# Reshaping a nanobody against the helices of CA_C1753

A histidine lies at the center of one helical surface of CA_C1753, a UPF0122 protein from Clostridiaceae. Two lysines sit close by, with a patch of leucines and tyrosines to one side. The starting nanobody covered this surface with all three of its CDR loops.

Target sequence: MEERIYLSMLLSTYGSLLTEKQVNVMRLYYDDDLSMPEIAELNNTTRQAIHDLIKRCHKMLLNYENKLKLVEKYKRNEDIKKDIKDKLYILKDKIQDKDNVQLIDEIEKDINSFSI

Starting nanobody: EVQLQASGGGLVQAGGSLRLSCAASRSLLDLYEMGWYRQAPGKQRELVASITTFGLTDYPDSVKGRFAISRDNAENTVYLQMNSLKPEDTAVYYCNTEDPDGGQFWGQGTQVTVSS

Predicted complex (target, then binder):
């Protein structure tokens, strides 16, 4: 689902700003599909406490993204990188000169190393 | 700035069902929480259902098991399915959203009347 992919991106991007417990509970619930009562038992707490923790984590992650926009910027940059690579593929198919093919390969390597 | 459009209210006999809709002017993925509140004459406004961006729901005991909130991200719309309606569910129903910064936005109310 799109919202599960979005949450995964938020956790990957901002998870270091959460506590280890917060990240673990979020992964147990969303990745491992444990129920809130099961997670509560594992953490020696109540279902309501787990519910409140997950809800707080949702708000924190969305607040970080609202202010920093790192996921949005990453997605836009990935679209641009794909477009550039598609154009390089077309150009490489038309070129026979070995030095220019190597230059195209170097450009593609640089694009693949670019982040954000 | 979020504009909310609520619809689907009406008159229904006890034991019946209604589905309310709340269309948002902005992507539901950018909003922290969507909710339905109700207010009967002479009473304070009370929460009846909420759903977070990532699907975490909450209900007071008075409607739990009878009401179900759901969301459609493609249509930017949140629904409240109300089943087994009772005369005490009679109220004006409002949809609301909270953004990650704590800003709150309200739709216009829709009247729900449950006759005995």
């Amino acid at each position: 689902m799109e919202e599960r992919i979005y949450l995964s991106m938020l956790l990957s991007t901002y998870g270091s700003l959460l506590t280890e417990k917060q990240v673990n509970v979020m992964r147990l619930y969303y990745d491992d599909d444990l129920s809130m009562p099961e997670i509560a038992e594992l953490n020696n707490t109540t279902r309501q406490a787990i519910h409140d923790l997950i809800k707080r984590c949702h708000k924190m992650l969305l607040n970080y993204e609202n202010k920093l926009k790192l996921v949005e910027k990453y997605k836009r940059n990935e679209d641009i990188k794909k477009d550039i690579k598609d154009k390089l593929y077309i150009l490489k198919d038309k070129i026979q000169d070995k030095d220019n093919v190597q230059l195209i390969d170097e450009i593609e390597k640089d694009i693949n190393s670019f982040s954000i | 700035e979020v504009q909310l459009q609520a619809s689907g209210g009406g008159l229904v006999q006890a034991g019946g069902s209604l589905r309310l809709s709340c269309a948002a002017s902005r992507s539901l993925l950018d909003l922290y929480e969507m909710g339905w509140y109700r207010q009967a004459p002479g009473k304070q406004r009370e929460l009846v259902a909420s759903i977070t961006t990532f699907g975490l729901t909450d209900y007071p005991d008075s409607v739990k098991g009878r009401f179900a909130i759901s969301r459609d991200n493609a249509e930017n719309t949140v629904y409240l399915q109300m089943n087994s309606l009772k005369p005490e569910d009679t109220a004006v129903y409002y949809c609301n959203t909270e953004d990650p910064d704590g800003g709150q936005f309200w739709g216009q109310g829709t009247q729900v009347t449950v006759s005995s």

All structures and binding effects described here were computed, and none has been checked by experiment. Each candidate was made from the template, the best design up to that point, and compared with it. Numbering runs sequentially along each chain and follows no antibody scheme. Every change is in the nanobody.

## L29->F

In CDR1, L29 rested against the target's E3 and Y6. Predicted affinity was much lower with phenylalanine there, and the template was kept. The candidate could not be placed on the target reliably. A rigid ring may fit poorly in the space the leucine occupied.

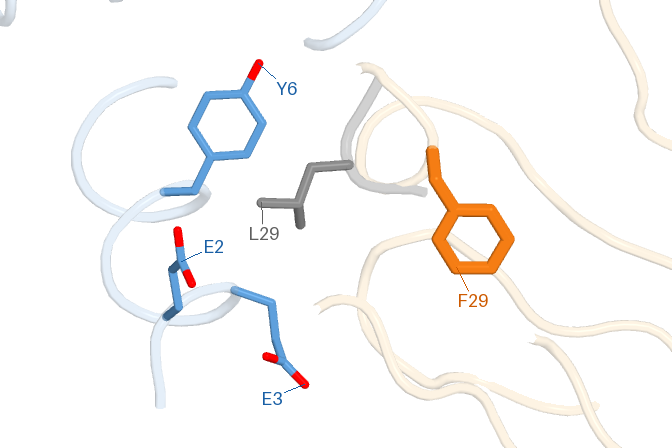
L29->F laid onto the template's pose near target E3 and Y6, with the old side chain in gray, the new one in orange and target residues in blue. Dashes in these pictures mark polar contacts in a single prediction; the text goes by what most predictions agree on, which may be fewer bonds.

## T53->H and T57->G

Both threonines belonged to CDR2. T53 touched the target's L62, while the backbone of T57 hydrogen-bonded to the target's H51. The pair was computed to be unfavorable and was dropped.

Both contacts survived, but the nanobody's L29 lost target Y6, and its P100 lost target L62 and a backbone hydrogen bond to N63. Either the bulkier histidine or the more flexible glycine could have shifted the fit.

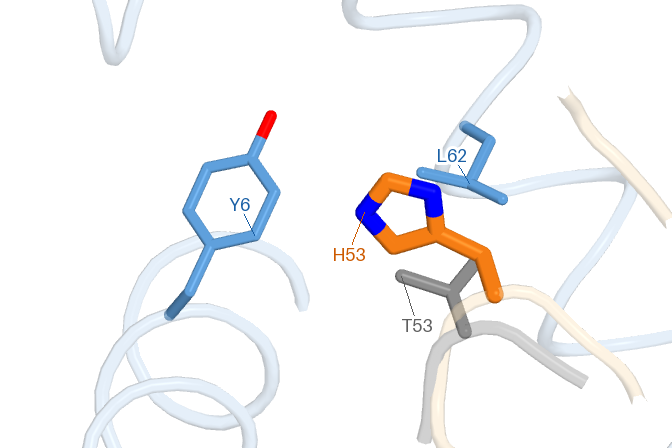
T53->H beside target Y6 and L62.

## S50->D and L56->F

In CDR2, S50 only grazed the target's K55, whereas L56 nestled among target M36, H51, I54, K55 and H58. This candidate had lower predicted affinity and was not kept.

D50 formed a salt bridge with K55, and F56 added target Y29 to the leucine's partners, although the nanobody's Y32 lost touch with K55. Burying an acid or fitting a larger ring may have cost more than the new contacts returned.

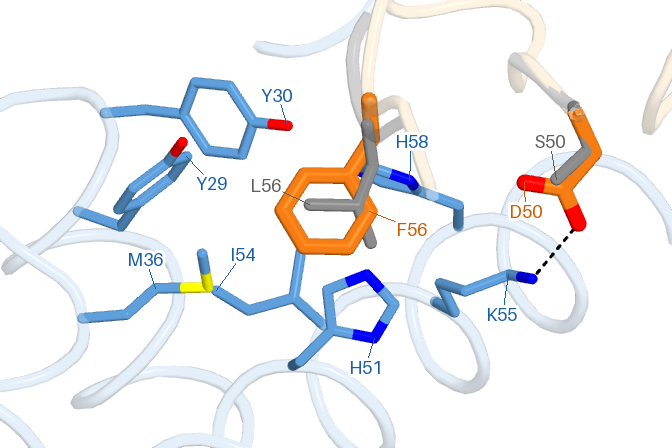
S50->D and L56->F with target Y29, M36, H51, I54, K55 and H58.

## L56->Q

The same leucine, lying between target M36, I54 and their neighbors, was next changed alone. Glutamine was computed to be unfavorable, so L56 stayed. No dependable binding pose emerged. A polar amide is probably a poor match for this partly greasy hollow.

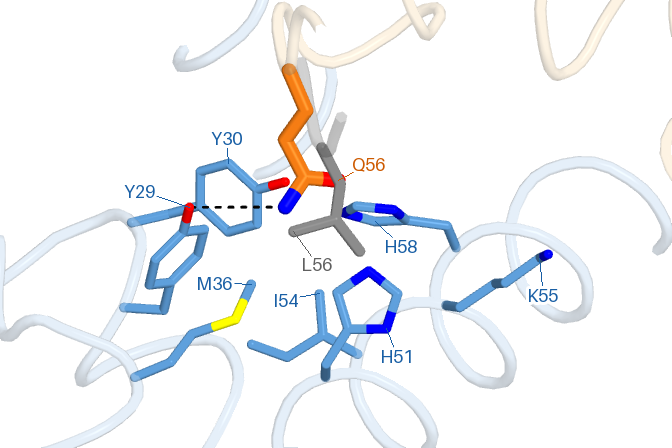
L56->Q among target M36, H51, I54, K55 and H58.

## F54->G

F54 in CDR2 contacted target E3, Y6, L7, L10, Y30, H58 and L62, and its backbone hydrogen-bonded to Y30. With glycine, predicted affinity fell steeply and the change was discarded. The model found no convincing complex, probably because removing the ring left a hydrophobic pocket empty.

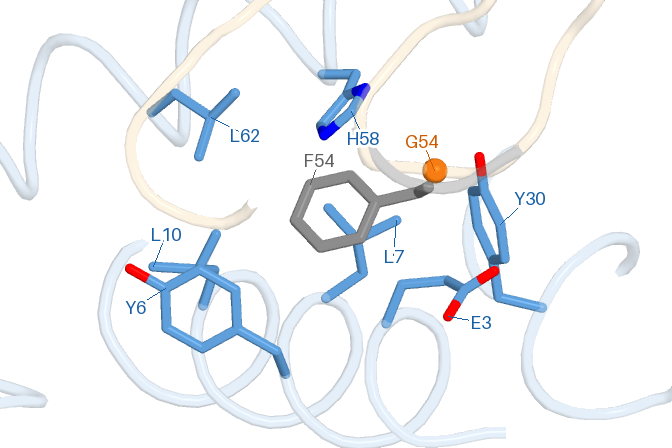
F54->G with target Y6, L7, L10, Y30, H58 and L62.

## T53->R and T57->V

This candidate revisited T53, next to target L62, and T57, whose backbone bonded to target H51. The combination was computed to be favorable and became the template.

R53 kept L62, reached target Y6 and formed a salt bridge with target E3. Arginine plausibly suits this spot because its long stem can lie along nonpolar side chains while its tip meets an acid. V57 retained the backbone bond.

Elsewhere, the nanobody's E33 gained a salt bridge to target K59, and its K64 came near the like-charged target R47. Its L29, Y32 and F54 lost contact with target Y6, K55 and E3, respectively. The gain could not be assigned to either change alone.

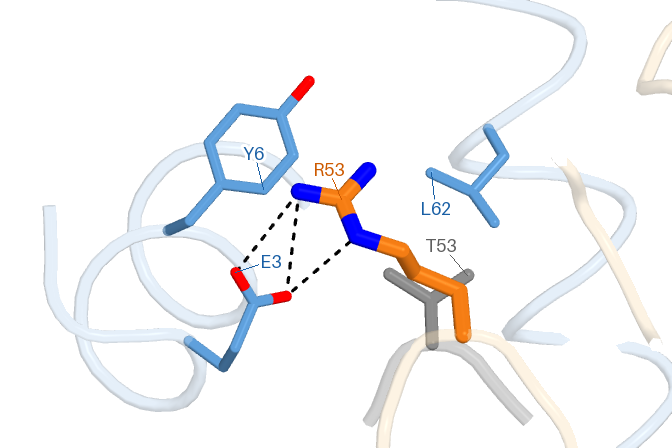
T53->R with target E3, Y6 and L62.

## R53->H

The new arginine, paired with target E3 and lying against Y6 and L62, was replaced by histidine. Predicted affinity was far lower, and R53 remained. The candidate had no well-defined pose. Histidine is shorter and mostly uncharged, so the result suggested that this template relied on arginine's reach, its charge or both.

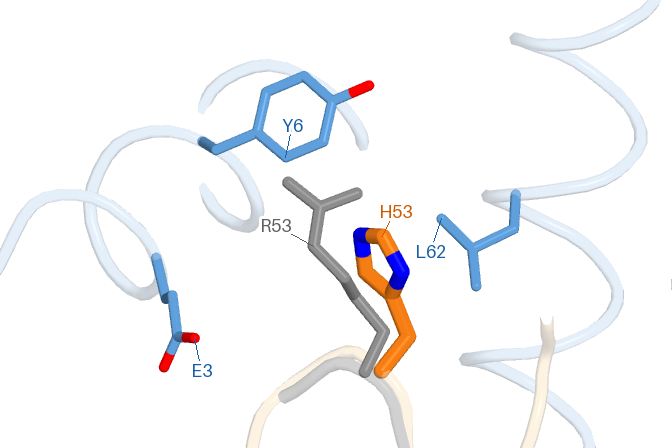
R53->H with target E3, Y6 and L62.

## Y32->Q and T52->Y

Y32 in CDR1 lay against target K59 and L62. T52 in CDR2 touched target K55 and hydrogen-bonded to H58. Changing both was computed to be strongly unfavorable, and neither change was kept.

Q32 held the tyrosine's contacts. Y52 hydrogen-bonded to K55 but gave up the bond to H58, and the nanobody's E33 lost its salt bridge to K55. Its F54 regained contact with target E3 and Y30. A large ring at position 52 may have disturbed the polar network, though the glutamine could also have contributed.

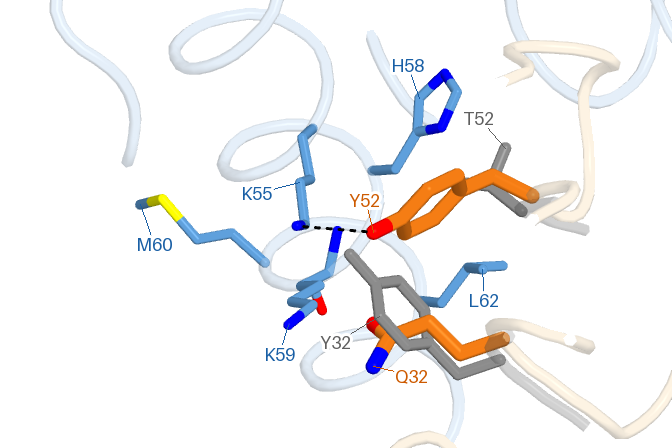
Y32->Q and T52->Y with target K55, H58, K59 and L62.

## Y32->F

This change removed only the hydroxyl from the ring beside target K59 and L62. Predicted affinity was essentially unchanged, and the template stood.

F32 additionally touched target K55 and H58, and the nanobody's P100 recovered contacts with target L62 and N63. Its E33, however, lost the bridge to K59. These shifts may have balanced out, and the hydroxyl appeared dispensable.

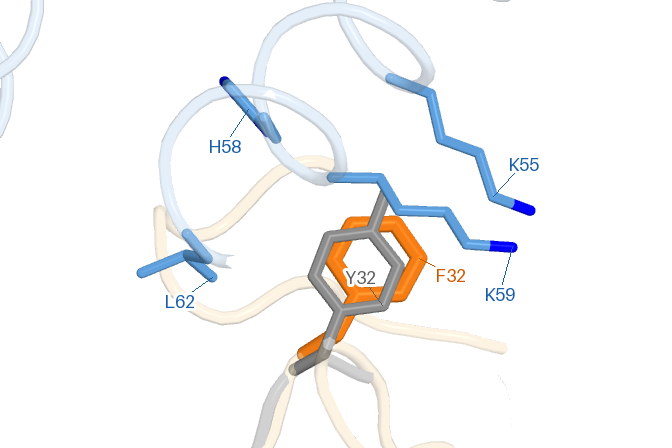
Y32->F with target K55, H58, K59 and L62.

## Y32->L and R53->N

Here Y32, against target K59 and L62, was changed together with R53, which spanned target E3, Y6 and L62. Predicted affinity came out lower, so the candidate was set aside.

L32 touched H58 and K59, and N53 kept only L62. The nanobody's E33 also lost its bridge to K59. New contacts appeared, including a hydrogen bond from framework N73 to target E3, but they apparently did not make up for the missing salt bridges.

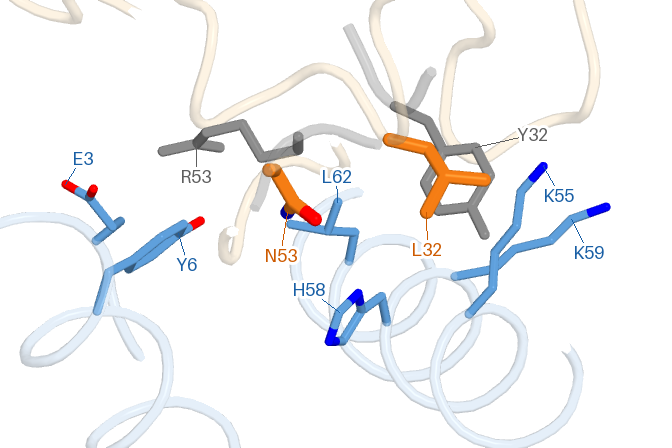
Y32->L and R53->N with target E3, Y6, H58, K59 and L62.

## F54->V and E98->I

F54 sat among target Y6, L7, L10, H58 and L62, while E98 in CDR3 formed a salt bridge with target K59. The double change was computed to be highly unfavorable and went no further. No trustworthy pose was found. Valine is probably too small for the pocket, and isoleucine cannot pair with a lysine's charge, so either could have been responsible.

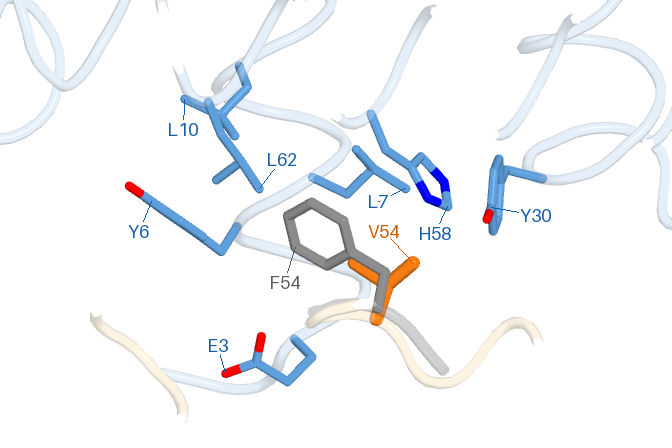
F54->V laid onto the template's pose, with target Y6, L7, L10, H58 and L62.

## T52->Y and F54->Q

T52 touched target K55 and bonded to H58, and F54 filled the pocket on the way to target L7 and L10. Predicted affinity dropped sharply, leaving the template in place. This candidate also lacked a reliable pose. Likely causes were a polar amide among leucines, crowding at position 52 or both.

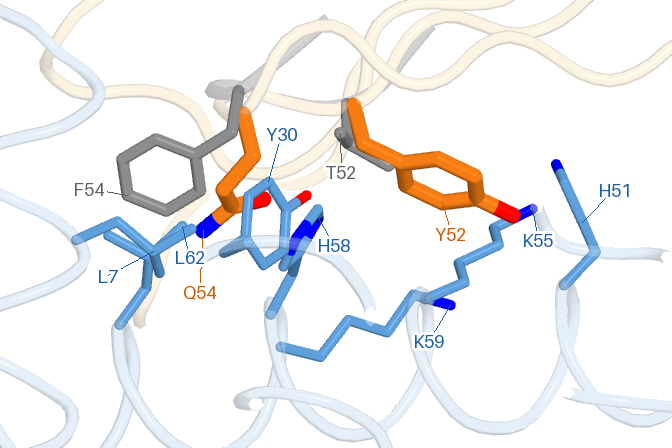
T52->Y and F54->Q laid onto the template's pose, with target L7, K55, H58 and L62.

## Y32->V

The tyrosine against target K59 and L62 was next swapped for a small branched side chain. Valine was computed to be favorable and was carried forward.

V32 kept both partners. The nanobody's E33 now also lay against K59, its P100 regained the backbone hydrogen bond to target N63, and its K64 moved away from target R47. The smaller residue may have let its neighbors settle more comfortably.

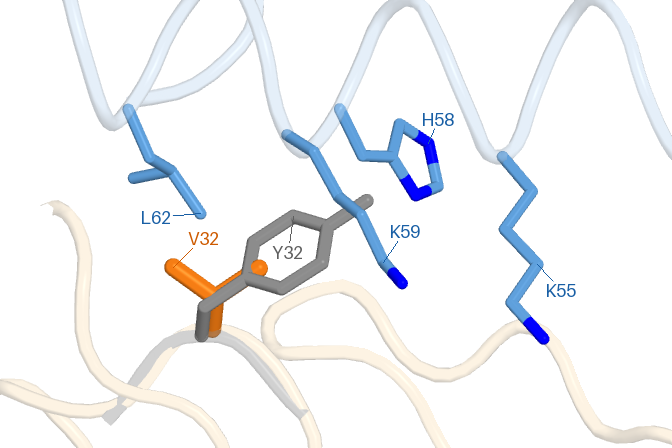
Y32->V with target K55, H58, K59 and L62.

## V32->Y and R53->N

This candidate restored tyrosine in place of V32, beside target K59 and L62, and removed the arginine that reached target E3, Y6 and L62. Predicted affinity was much lower, and the template kept V32 and R53.

Y32 touched target K55, H58 and K59 and hydrogen-bonded to the K55 backbone, but N53 only brushed its neighbors. The nanobody's E33 lost K59, and its F54 lost L62. Both changes probably contributed, since giving up valine or arginine ran against earlier single-change results.

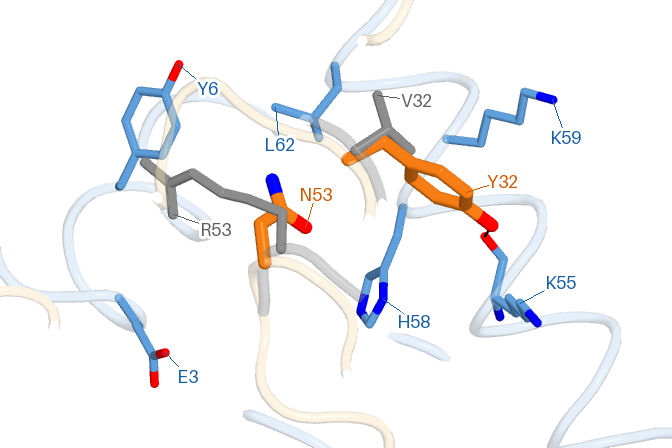
V32->Y and R53->N with target E3, Y6, K55, H58, K59 and L62.

## L31->F and T52->E

L31 in CDR1 had no consistent contact with the target, while T52 touched target K55 and hydrogen-bonded to H58. Predicted affinity was higher, and both changes entered the template.

F31 likewise made no lasting contact. E52 kept the hydrogen bond and lay against both K55 and H58. The nanobody's D58 gained a hydrogen bond to target H51, while its D101 lost a salt bridge to target K67. An acid plausibly suits these basic surroundings, but an indirect effect of F31 could not be excluded.

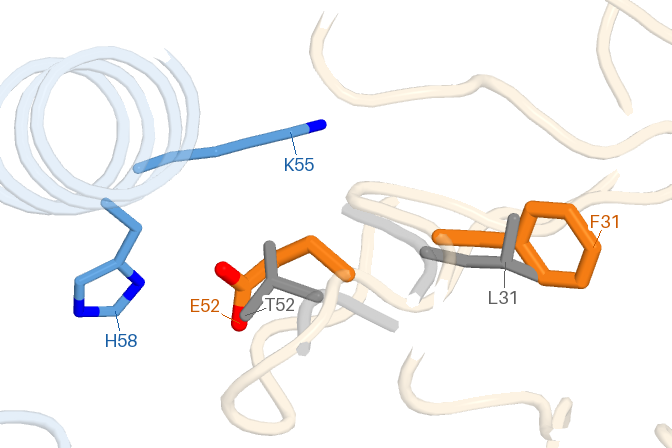
L31->F and T52->E with target K55 and H58.

## E98->K

The glutamate that formed a salt bridge with target K59 was given the opposite charge. The reversal was computed to be very unfavorable and was rejected. The model gave no credible complex, as might be expected when an attraction is replaced by two neighboring lysines.

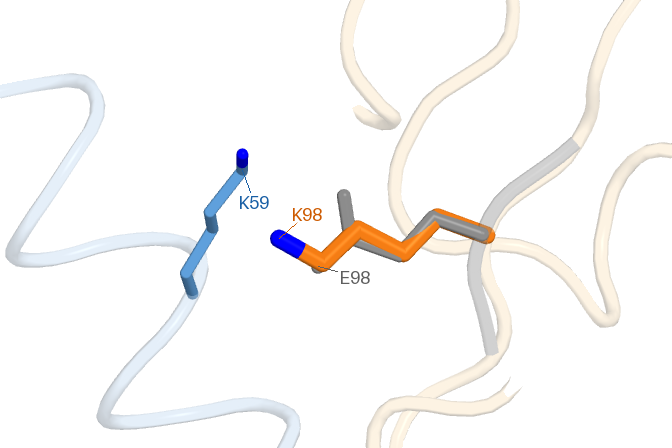
E98->K with target K59.

## F54->Y

A hydroxyl was added to the ring enclosed by target Y6, L7, L10, H58 and L62. Predicted affinity was far lower, so phenylalanine stayed.

Y54 kept L7, H58 and L62 and touched target E3, but lost Y6 and L10. The pocket seemed to have neither room nor a suitable partner for the hydroxyl.

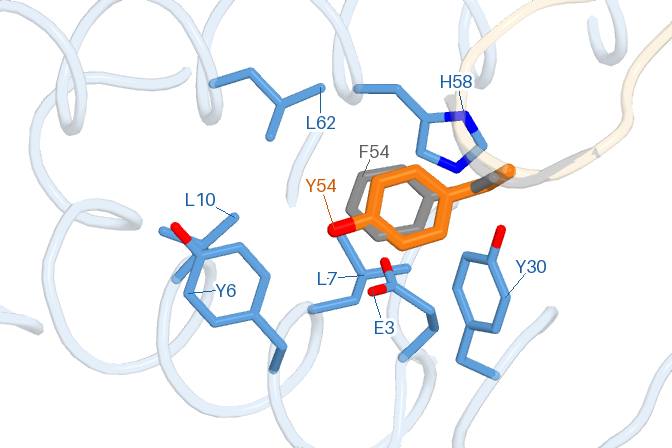
F54->Y with target E3, Y6, L7, L10, H58 and L62.

## The resulting design

The best design carried L31->F, Y32->V, T52->E, T53->R and T57->V. Its predicted affinity was far higher than that of the starting nanobody, and its interface was modeled with confidence.

Final nanobody: EVQLQASGGGLVQAGGSLRLSCAASRSLLDFVEMGWYRQAPGKQRELVASIERFGLVDYPDSVKGRFAISRDNAENTVYLQMNSLKPEDTAVYYCNTEDPDGGQFWGQGTQVTVSS

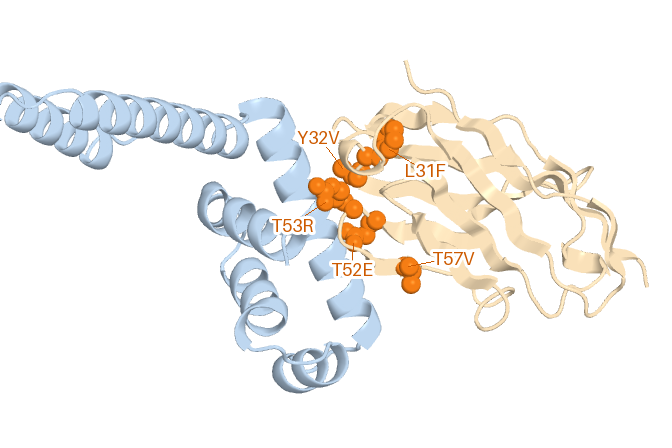
The final complex, with the target in pale blue, the nanobody in pale orange and the side chains that differ from the start as orange spheres.

## What this target wants from a binder

The predictions favored a CDR2 with two hydrophobic anchors: phenylalanine at 54, among target Y6, L7, L10, H58 and L62, and leucine at 56, near target M36 and I54. Between and around the target's charges, they favored complementary side chains. Arginine at 53 reached target E3, while the nanobody's E33, E52, D58 and E98 gathered around target K55, H58 and K59. Of these acids, only E98 was changed on its own.

At nanobody position 32, compact valine was preferred to tyrosine. Hydrogen bonds completed the modeled interface, from the nanobody's V57 backbone and D58 to target H51, and from its P100 backbone and D101 to target N63 and N66.

The predictions argued against shrinking the nanobody's F54 or adding a hydroxyl to it, putting an amide at 56, shortening R53, placing a positive charge at 98 or introducing phenylalanine at 29. Tyrosine at 52 also fared poorly, though it was only tried alongside other changes.